Mutations at the interface of an antibody Fv and a Methanobacterium Mrr domain protein

The target was the restriction endonuclease type IV Mrr domain-containing protein from Methanobacterium.

Target sequence: MRGINMCMRSSSIKKGELPRNITKSLVDTLQKEGYLVKQNFEYPNKISSNFDVKYPSYTLDIFAVKRNDIMVIKYENCSDVLSNKHKKLWKALSSKPGVNFHILVPSYCSEKAQLKSRMLNVPVKILCLNDWKDSFESSLRNSK

Starting antibody Fv, numbered sequentially along each chain: VH: EVTLKESGPALVKPTQTLTLTCTFSGFSEDFYFIAAGWIRQPPGKALEWLANIFPKDRKRYNPSLKNRLTISKDTSKNQVVLTMTNMDPVDTATYYCARLDVSGFAVWGQGTMVTVSS VL: DIQMTQSPSSLSASVGDRVTITCLASEDIDNALAWYQQKPGKAPKLLIYAADELESGVPSRFSGSGSGTDYTLTISSLQPEDFATYYCQQDYGHPLTFGGGTKVEIK

A model of the two together, with the target as the first chain:
Amino acid sequence: MRGINMCMRSSSIKKGELPRNITKSLVDTLQKEGYLVKQNFEYPNKISSNFDVKYPSYTLDIFAVKRNDIMVIKYENCSDVLSNKHKKLWKALSSKPGVNFHILVPSYCSEKAQLKSRMLNVPVKILCLNDWKDSFESSLRNSK
Amino acid sequence: EVTLKESGPALVKPTQTLTLTCTFSGFSEDFYFIAAGWIRQPPGKALEWLANIFPKDRKRYNPSLKNRLTISKDTSKNQVVLTMTNMDPVDTATYYCARLDVSGFAVWGQGTMVTVSS
Amino acid sequence: DIQMTQSPSSLSASVGDRVTITCLASEDIDNALAWYQQKPGKAPKLLIYAADELESGVPSRFSGSGSGTDYTLTISSLQPEDFATYYCQQDYGHPLTFGGGTKVEIK
């Protein structure tokens, strides 16, 4: 057995989680614009059986609703962007009518996230962790 | 099949400016959306990243080569161009261009040797 | 800058051997790690990305593992065509940086 995987697994709090100050700022911004905001929303929502959860599921960092508009923000760290693990999520949410799907990433991965959007041929809106606010507020003003 | 070719071998004198051109062929997507980078390797030494260019003319440079590098894209000729000023013998290396995918540098040119000497 | 330290710098092995190469990052790179193979006179070839993802067309005897700062490339049964120099590369932060390389030689 090589490396520190077993030790890192025992401390397996997910690396690159969305910082609490950024989460608070996102929530405050959306609430100011009239959205009802939920954090850590499970997707797809469980409609079938809870005791037999066989579907791949994702935790959405922000799920917010205003009239018929749905705003979804998913944080992806660098390894998430580079791997194939979230490919189905990107495709599913970016094509849903009435859903504004944003991927929030560290700035060093933003170019790779844009390449991934192009490779998957999906119009994902990319926000950078350290300068998201202007772009996100512009996106909110264009939302109906 | 995508192929990349760097401009031919170069002999450069110290202080001169190096210009290298990478020509892409065999790709099916719009060249505007292709990302690329330059990497060099001194003889017998490790690889060193120089610069990347992304769609929308987004550029990233190795800061250790401060203000010596310029990367650009000529979409009319399917080329990526690297310019490096004030060449020094320590810059003697094989210079590679590579196509940058989400996975990394997925397709490489054959490399071109650049020698800097009097 | 994120420094990448490879070990060993070289090794000798026989066909069929299990080979392990280690790459240490100077800080946590969140699995943003690639492995490249380079044969003399040739350009590098991407083998592994995102620490453990196999690039298309790469034989399954190659695998990557690790997390945080510690990463490993393993060749489960060395073949004659695997004698080459191997480089790790972090894709976490700019500047992008490579390890010093590990030369795998025939015994």

Binding was never measured, and every structure and outcome described here is a computed prediction.

The first mutant combined heavy-chain F33D and P55L: predicted binding went up. The phenylalanine had only rested against target R118, whereas the aspartate kept that contact and added a salt bridge. The leucine covered target L115, as the proline had, and also reached R118, although heavy-chain F54 lost its packing on L115. Charge pairing and wider nonpolar contact along this helix may both have helped. This mutant became the working design.

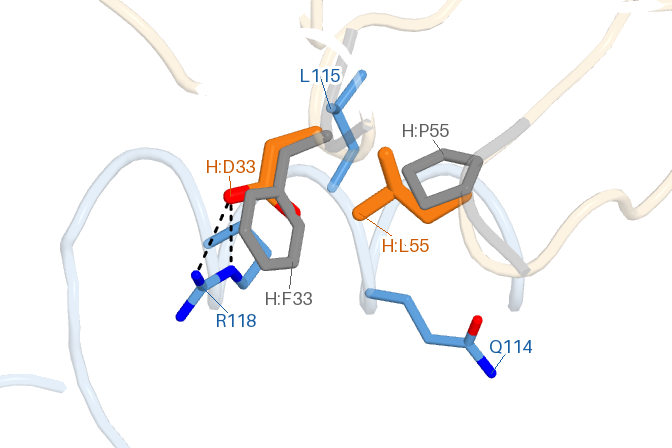
Heavy-chain F33D and P55L beside target L115 and R118, with old side chains gray, new ones orange and target residues blue. Here and below, any dashes link polar atoms that lie close in one sampled model; a bond that most other predictions lack is treated as absent in the text.

Once heavy-chain L55Q and V102L were introduced, the antibody was predicted to bind far more loosely. L55 had lain against target L115 and R118, while V102 had nestled among target L82, L115, K116 and M119 and made a backbone hydrogen bond to K112. The mutant could not be placed reliably, so lost hydrophobic contact and crowding were only possible explanations. Neither mutation was kept.

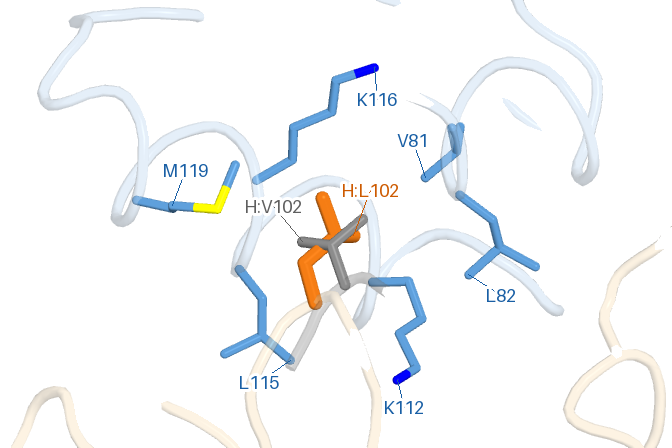
Heavy-chain V102L with target L82, K112, L115, K116 and M119.

In a word, the prediction for heavy-chain R58K with light-chain D30Y was worse. The lysine still touched target E111 but lacked the arginine's salt bridge, a reminder that equal charge need not give equal geometry. The tyrosine exchanged the aspartate's contact with target K15 for hydrogen bonds to target S10 and S79, and light-chain A50 came away from target S83. Either mutation could have been responsible, and both were dropped.

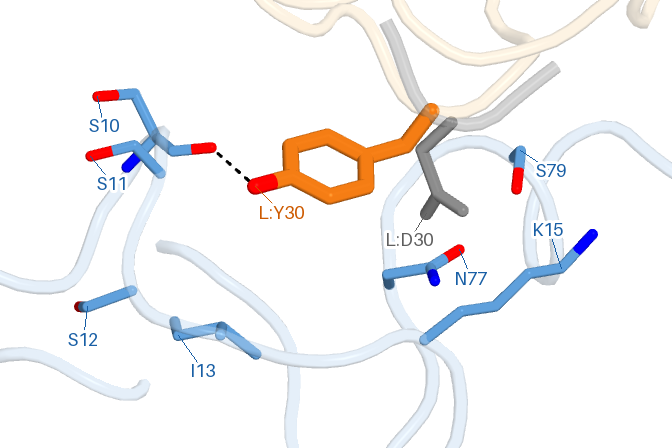
Light-chain D30Y with target S10, K15, N77 and S79.

Heavy-chain L100I, D101Y and V102P came next: computed binding rose. D101 had only grazed the target, but the tyrosine packed against target M119, whose flexible, sulfur-containing side chain suits an aromatic ring. The proline preserved the valine's backbone hydrogen bond to target K112 and its contacts with L115, K116 and M119. I100 made less contact with K112 than the leucine had, and light-chain A50 left target L82. New aromatic packing and a stiffer loop plausibly outweighed these losses. All three mutations entered the working design.

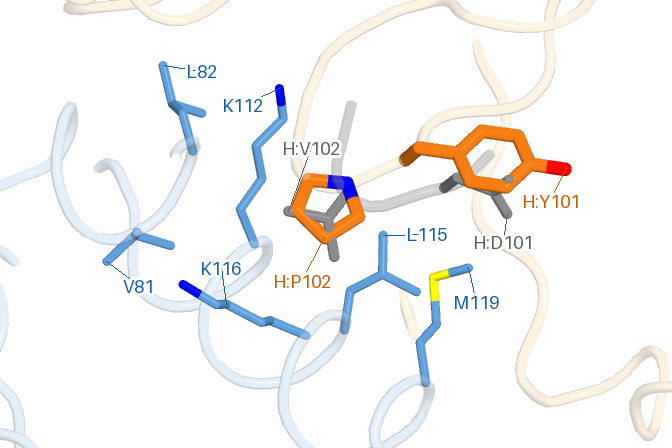
Heavy-chain V102P and D101Y with target K112, L115, K116 and M119.

With heavy-chain E29D and light-chain Y92H in place, the antibody was expected to bind much as before. Shortening E29 removed only a glancing contact with target M119. The histidine stayed against target Y108 but gave up the tyrosine's contact with target K15, suggesting that this contact mattered little. The working design was unchanged.

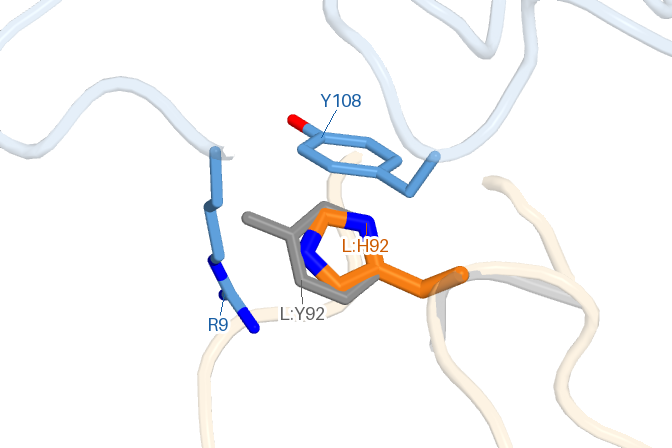
Light-chain Y92H with target R9 and Y108.

For heavy-chain P102H with light-chain E27Q and E53R, the computed verdict was far worse. P102 had fitted against the target helix bearing K112 and M119, E53 had hydrogen-bonded to target S83 and the N84 backbone, and E27 had no consistent partner. No dependable structure emerged to show new contacts. A bulky histidine or the charge reversal might have disrupted the fit, and the mutant was discarded.

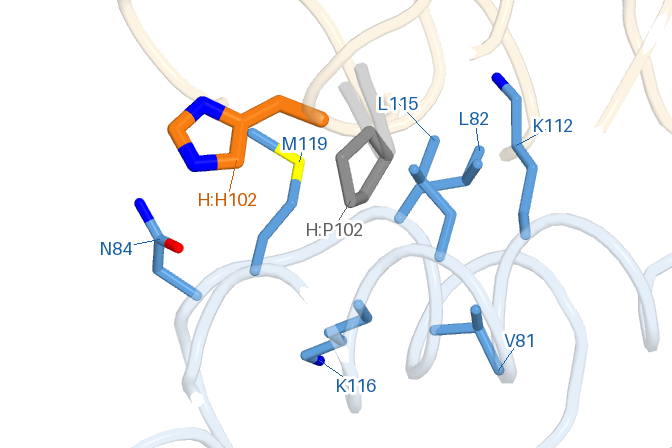
Heavy-chain P102H, overlaid on the earlier complex, with target K112, L115, K116 and M119.

Another mutant paired heavy-chain D33E and K56Q: predicted binding stayed about level. The glutamate maintained the aspartate's salt bridge to target R118, so either acid seemed able to serve there. K56 had made no lasting contact, and the glutamine merely brushed target Q114 and R118. The working design retained D33 and K56.

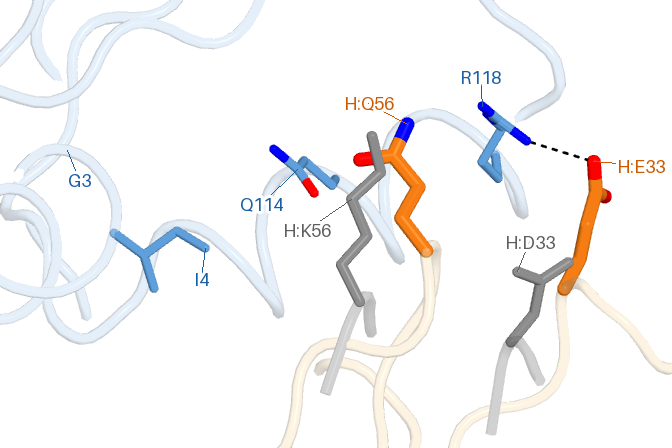
Heavy-chain D33E and K56Q with target Q114 and R118.

Once light-chain Y92L and G93L were made, the antibody was predicted to bind more tightly. L92 kept the tyrosine's contact with target Y108 and met target C78 in place of K15. The glycine, lacking a side chain, had no steady partner, whereas L93 lay against target R9 and Y108. The adjacent leucines probably gave the Y108 ring a broader nonpolar surface to rest on, though their contributions were not separated. Both joined the working design.

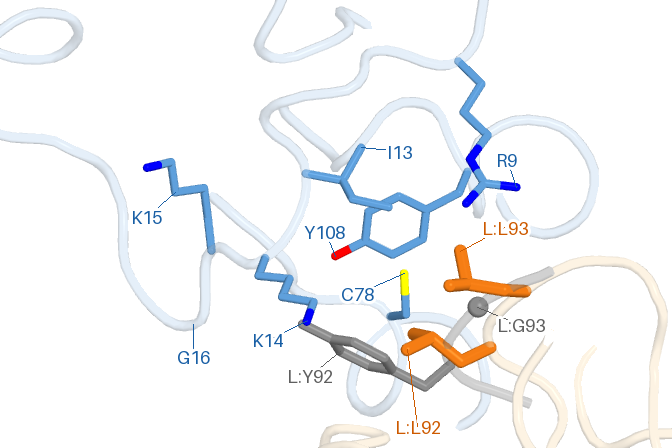
Light-chain Y92L and G93L with target R9, K15, C78 and Y108.

Summed up briefly, heavy-chain I100T with light-chain D91G and L93T was far worse in the prediction. Position 100 remained marginal, and T93 held target Y108 but lost R9. D91 had packed against target L82 and formed a salt bridge with K112, for which the glycine offered only a backbone hydrogen bond. Heavy-chain P102 also lost its bond to K112, and light-chain Y49 its packing on L82. New polar contacts to target N84 and K85 apparently could not compensate. None of the mutations was carried forward.

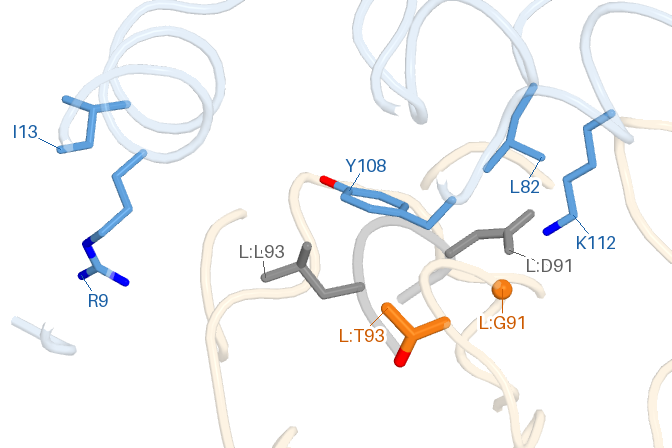
Light-chain D91G and L93T with target R9, L82, Y108 and K112.

Heavy-chain P102S was then combined with light-chain D30S: predicted binding fell steeply. The proline had packed against target L115, K116 and M119, and the aspartate had touched target N77 and made a backbone hydrogen bond to S79. The mutant's placement was too uncertain to interpret, although a small polar serine would seem a poor substitute for proline on that largely nonpolar patch. The working design stood.

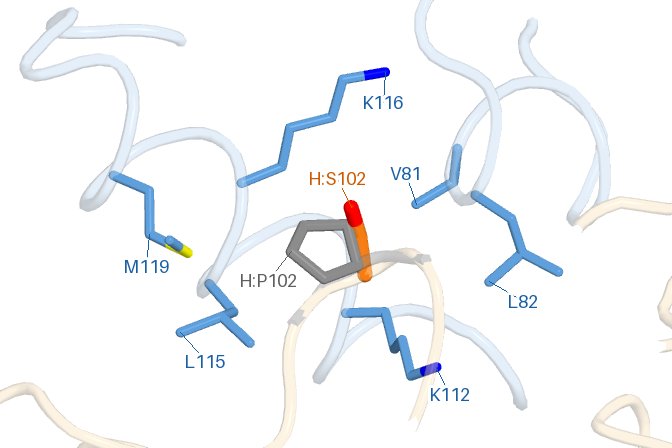
Heavy-chain P102S, overlaid on the earlier complex, with target L115, K116 and M119.

With light-chain D30Y and H94Y installed, the modelled antibody bound more loosely. Y30 lost the aspartate's packing on target N77 and its backbone hydrogen bond to S79, and only skimmed the surface. Position 94 traded a faint contact with target R9 for an equally faint one with Y108. Both mutants containing D30Y had now fared worse, which cast suspicion on that ring without isolating it. The pair was set aside.

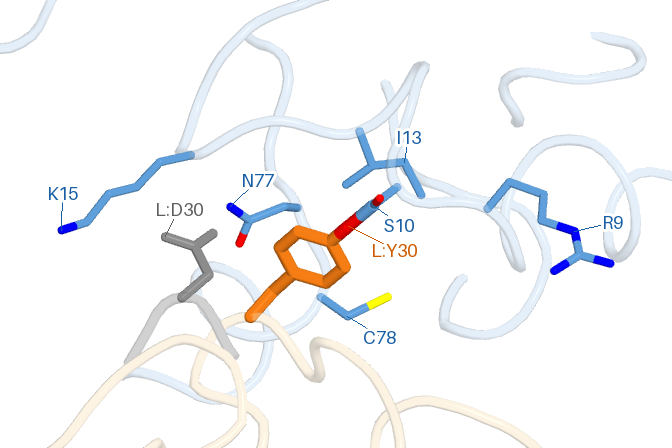
Light-chain D30Y with target R9, S10 and N77.

The word for the predicted effect of light-chain D30Q, Y49H and L93R was neutral. The glutamine moved from target N77 to K15 but preserved the backbone hydrogen bond to S79. The histidine only brushed target L82 and S83, where the framework tyrosine had packed, and the arginine kept the leucine's contact with target Y108 but not R9. The contacts did not explain why these losses cost so little. The working design stayed as it was.

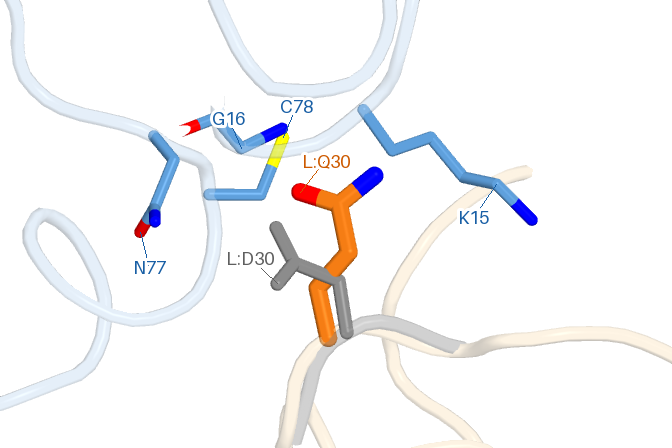
Light-chain D30Q with target K15 and N77.

Heavy-chain F54Y and K56R followed: computed binding hardly moved. Either aromatic ring rested on target E111, and the added hydroxyl found no hydrogen bond to the target. Position 56 remained peripheral, grazing target Q114 instead of M6. Neither mutation was taken up.

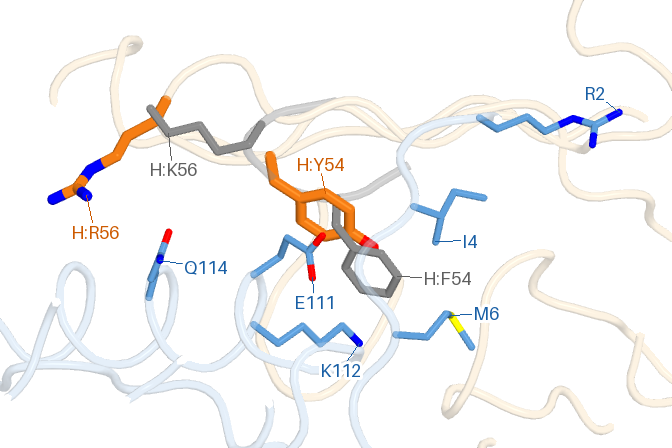
Heavy-chain F54Y and K56R with target M6, E111 and Q114.

Once heavy-chain G104E and light-chain L93F were introduced, the antibody was expected to bind far more weakly. The glutamate formed a salt bridge with target K112, which the glycine had scarcely reached, while the phenylalanine kept target Y108 and lost R9. Despite some gains elsewhere, heavy-chain P102 lost its backbone hydrogen bond to K112, light-chain Y49 left target L82, and light-chain E53 lost its bond to target N84. Accommodating larger side chains may have shifted the interface at a cost the salt bridge could not repay. The mutant was rejected.

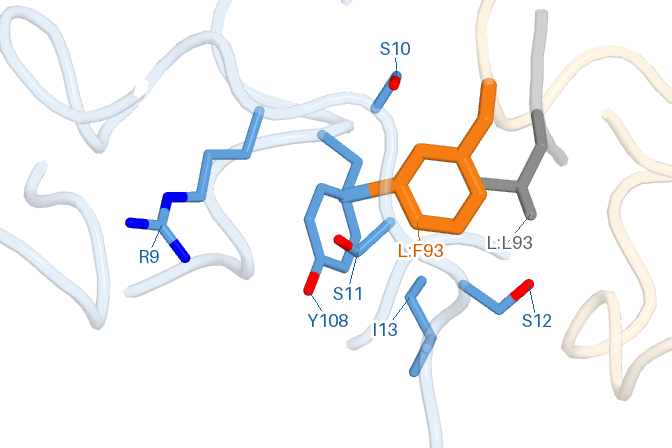
Light-chain L93F with target R9 and Y108.

For heavy-chain L55F with light-chain D30S, the prediction in a word was worse. The phenylalanine still met target R118 but lay against polar Q114 instead of L115, probably a poorer hydrophobic match. The serine moved from target N77 to K15 and retained the backbone hydrogen bond to S79, while heavy-chain I100 gained packing on target K112. This milder decline with D30S suggested that heavy-chain P102S had driven the steep fall when those two were paired. The working design was retained.

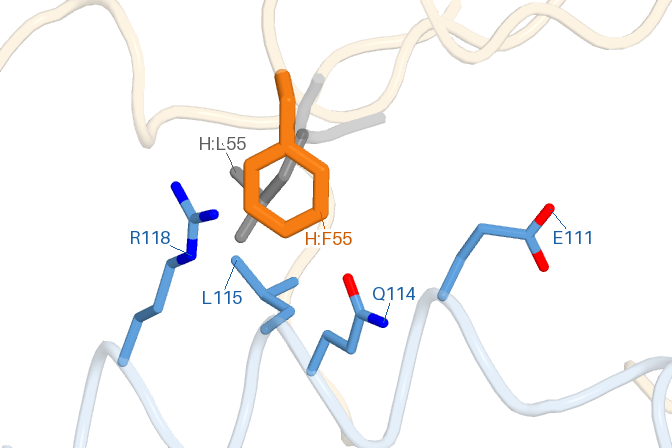
Heavy-chain L55F with target Q114, L115 and R118.

The best design overall carried heavy-chain F33D, P55L, L100I, D101Y and V102P with light-chain Y92L and G93L. It was predicted to bind far better than the starting antibody, and its interface was modelled with confidence.

Final sequence: VH: EVTLKESGPALVKPTQTLTLTCTFSGFSEDFYDIAAGWIRQPPGKALEWLANIFLKDRKRYNPSLKNRLTISKDTSKNQVVLTMTNMDPVDTATYYCARIYPSGFAVWGQGTMVTVSS VL: DIQMTQSPSSLSASVGDRVTITCLASEDIDNALAWYQQKPGKAPKLLIYAADELESGVPSRFSGSGSGTDYTLTISSLQPEDFATYYCQQDLLHPLTFGGGTKVEIK

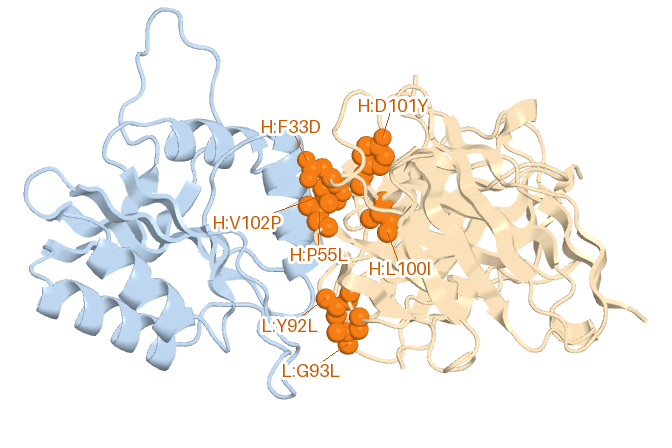
The whole final complex, with the target pale blue, the antibody pale orange and side chains that differ from the start as orange spheres.

The predictions favored a binder that covered the nonpolar part of the target helix from E111 to M119 and paired with its charges. Heavy-chain A35, L55, Y101 and P102 supplied the packing around target L115 and M119. Acids at heavy-chain 33 and light-chain 91 met target R118 and K112, respectively, and heavy-chain R58 and R60 met target E111. Beside this helix, the favored arrangement had leucines at light-chain 92 and 93 against target Y108, light-chain E53 hydrogen-bonded to target S83 and N84, and a residue at light-chain 30 that preserved the backbone bond to target S79.

Because mutations always came in groups, the cautions are inferences. The predictions argued against leucine, histidine or serine at heavy-chain 102, glutamine or phenylalanine at heavy-chain 55, tyrosine at light-chain 30, and removal of the acid at light-chain 91. They also disfavored a new salt bridge, as from glutamate at heavy-chain 104, when it came with the loss of established hydrogen bonds and packing.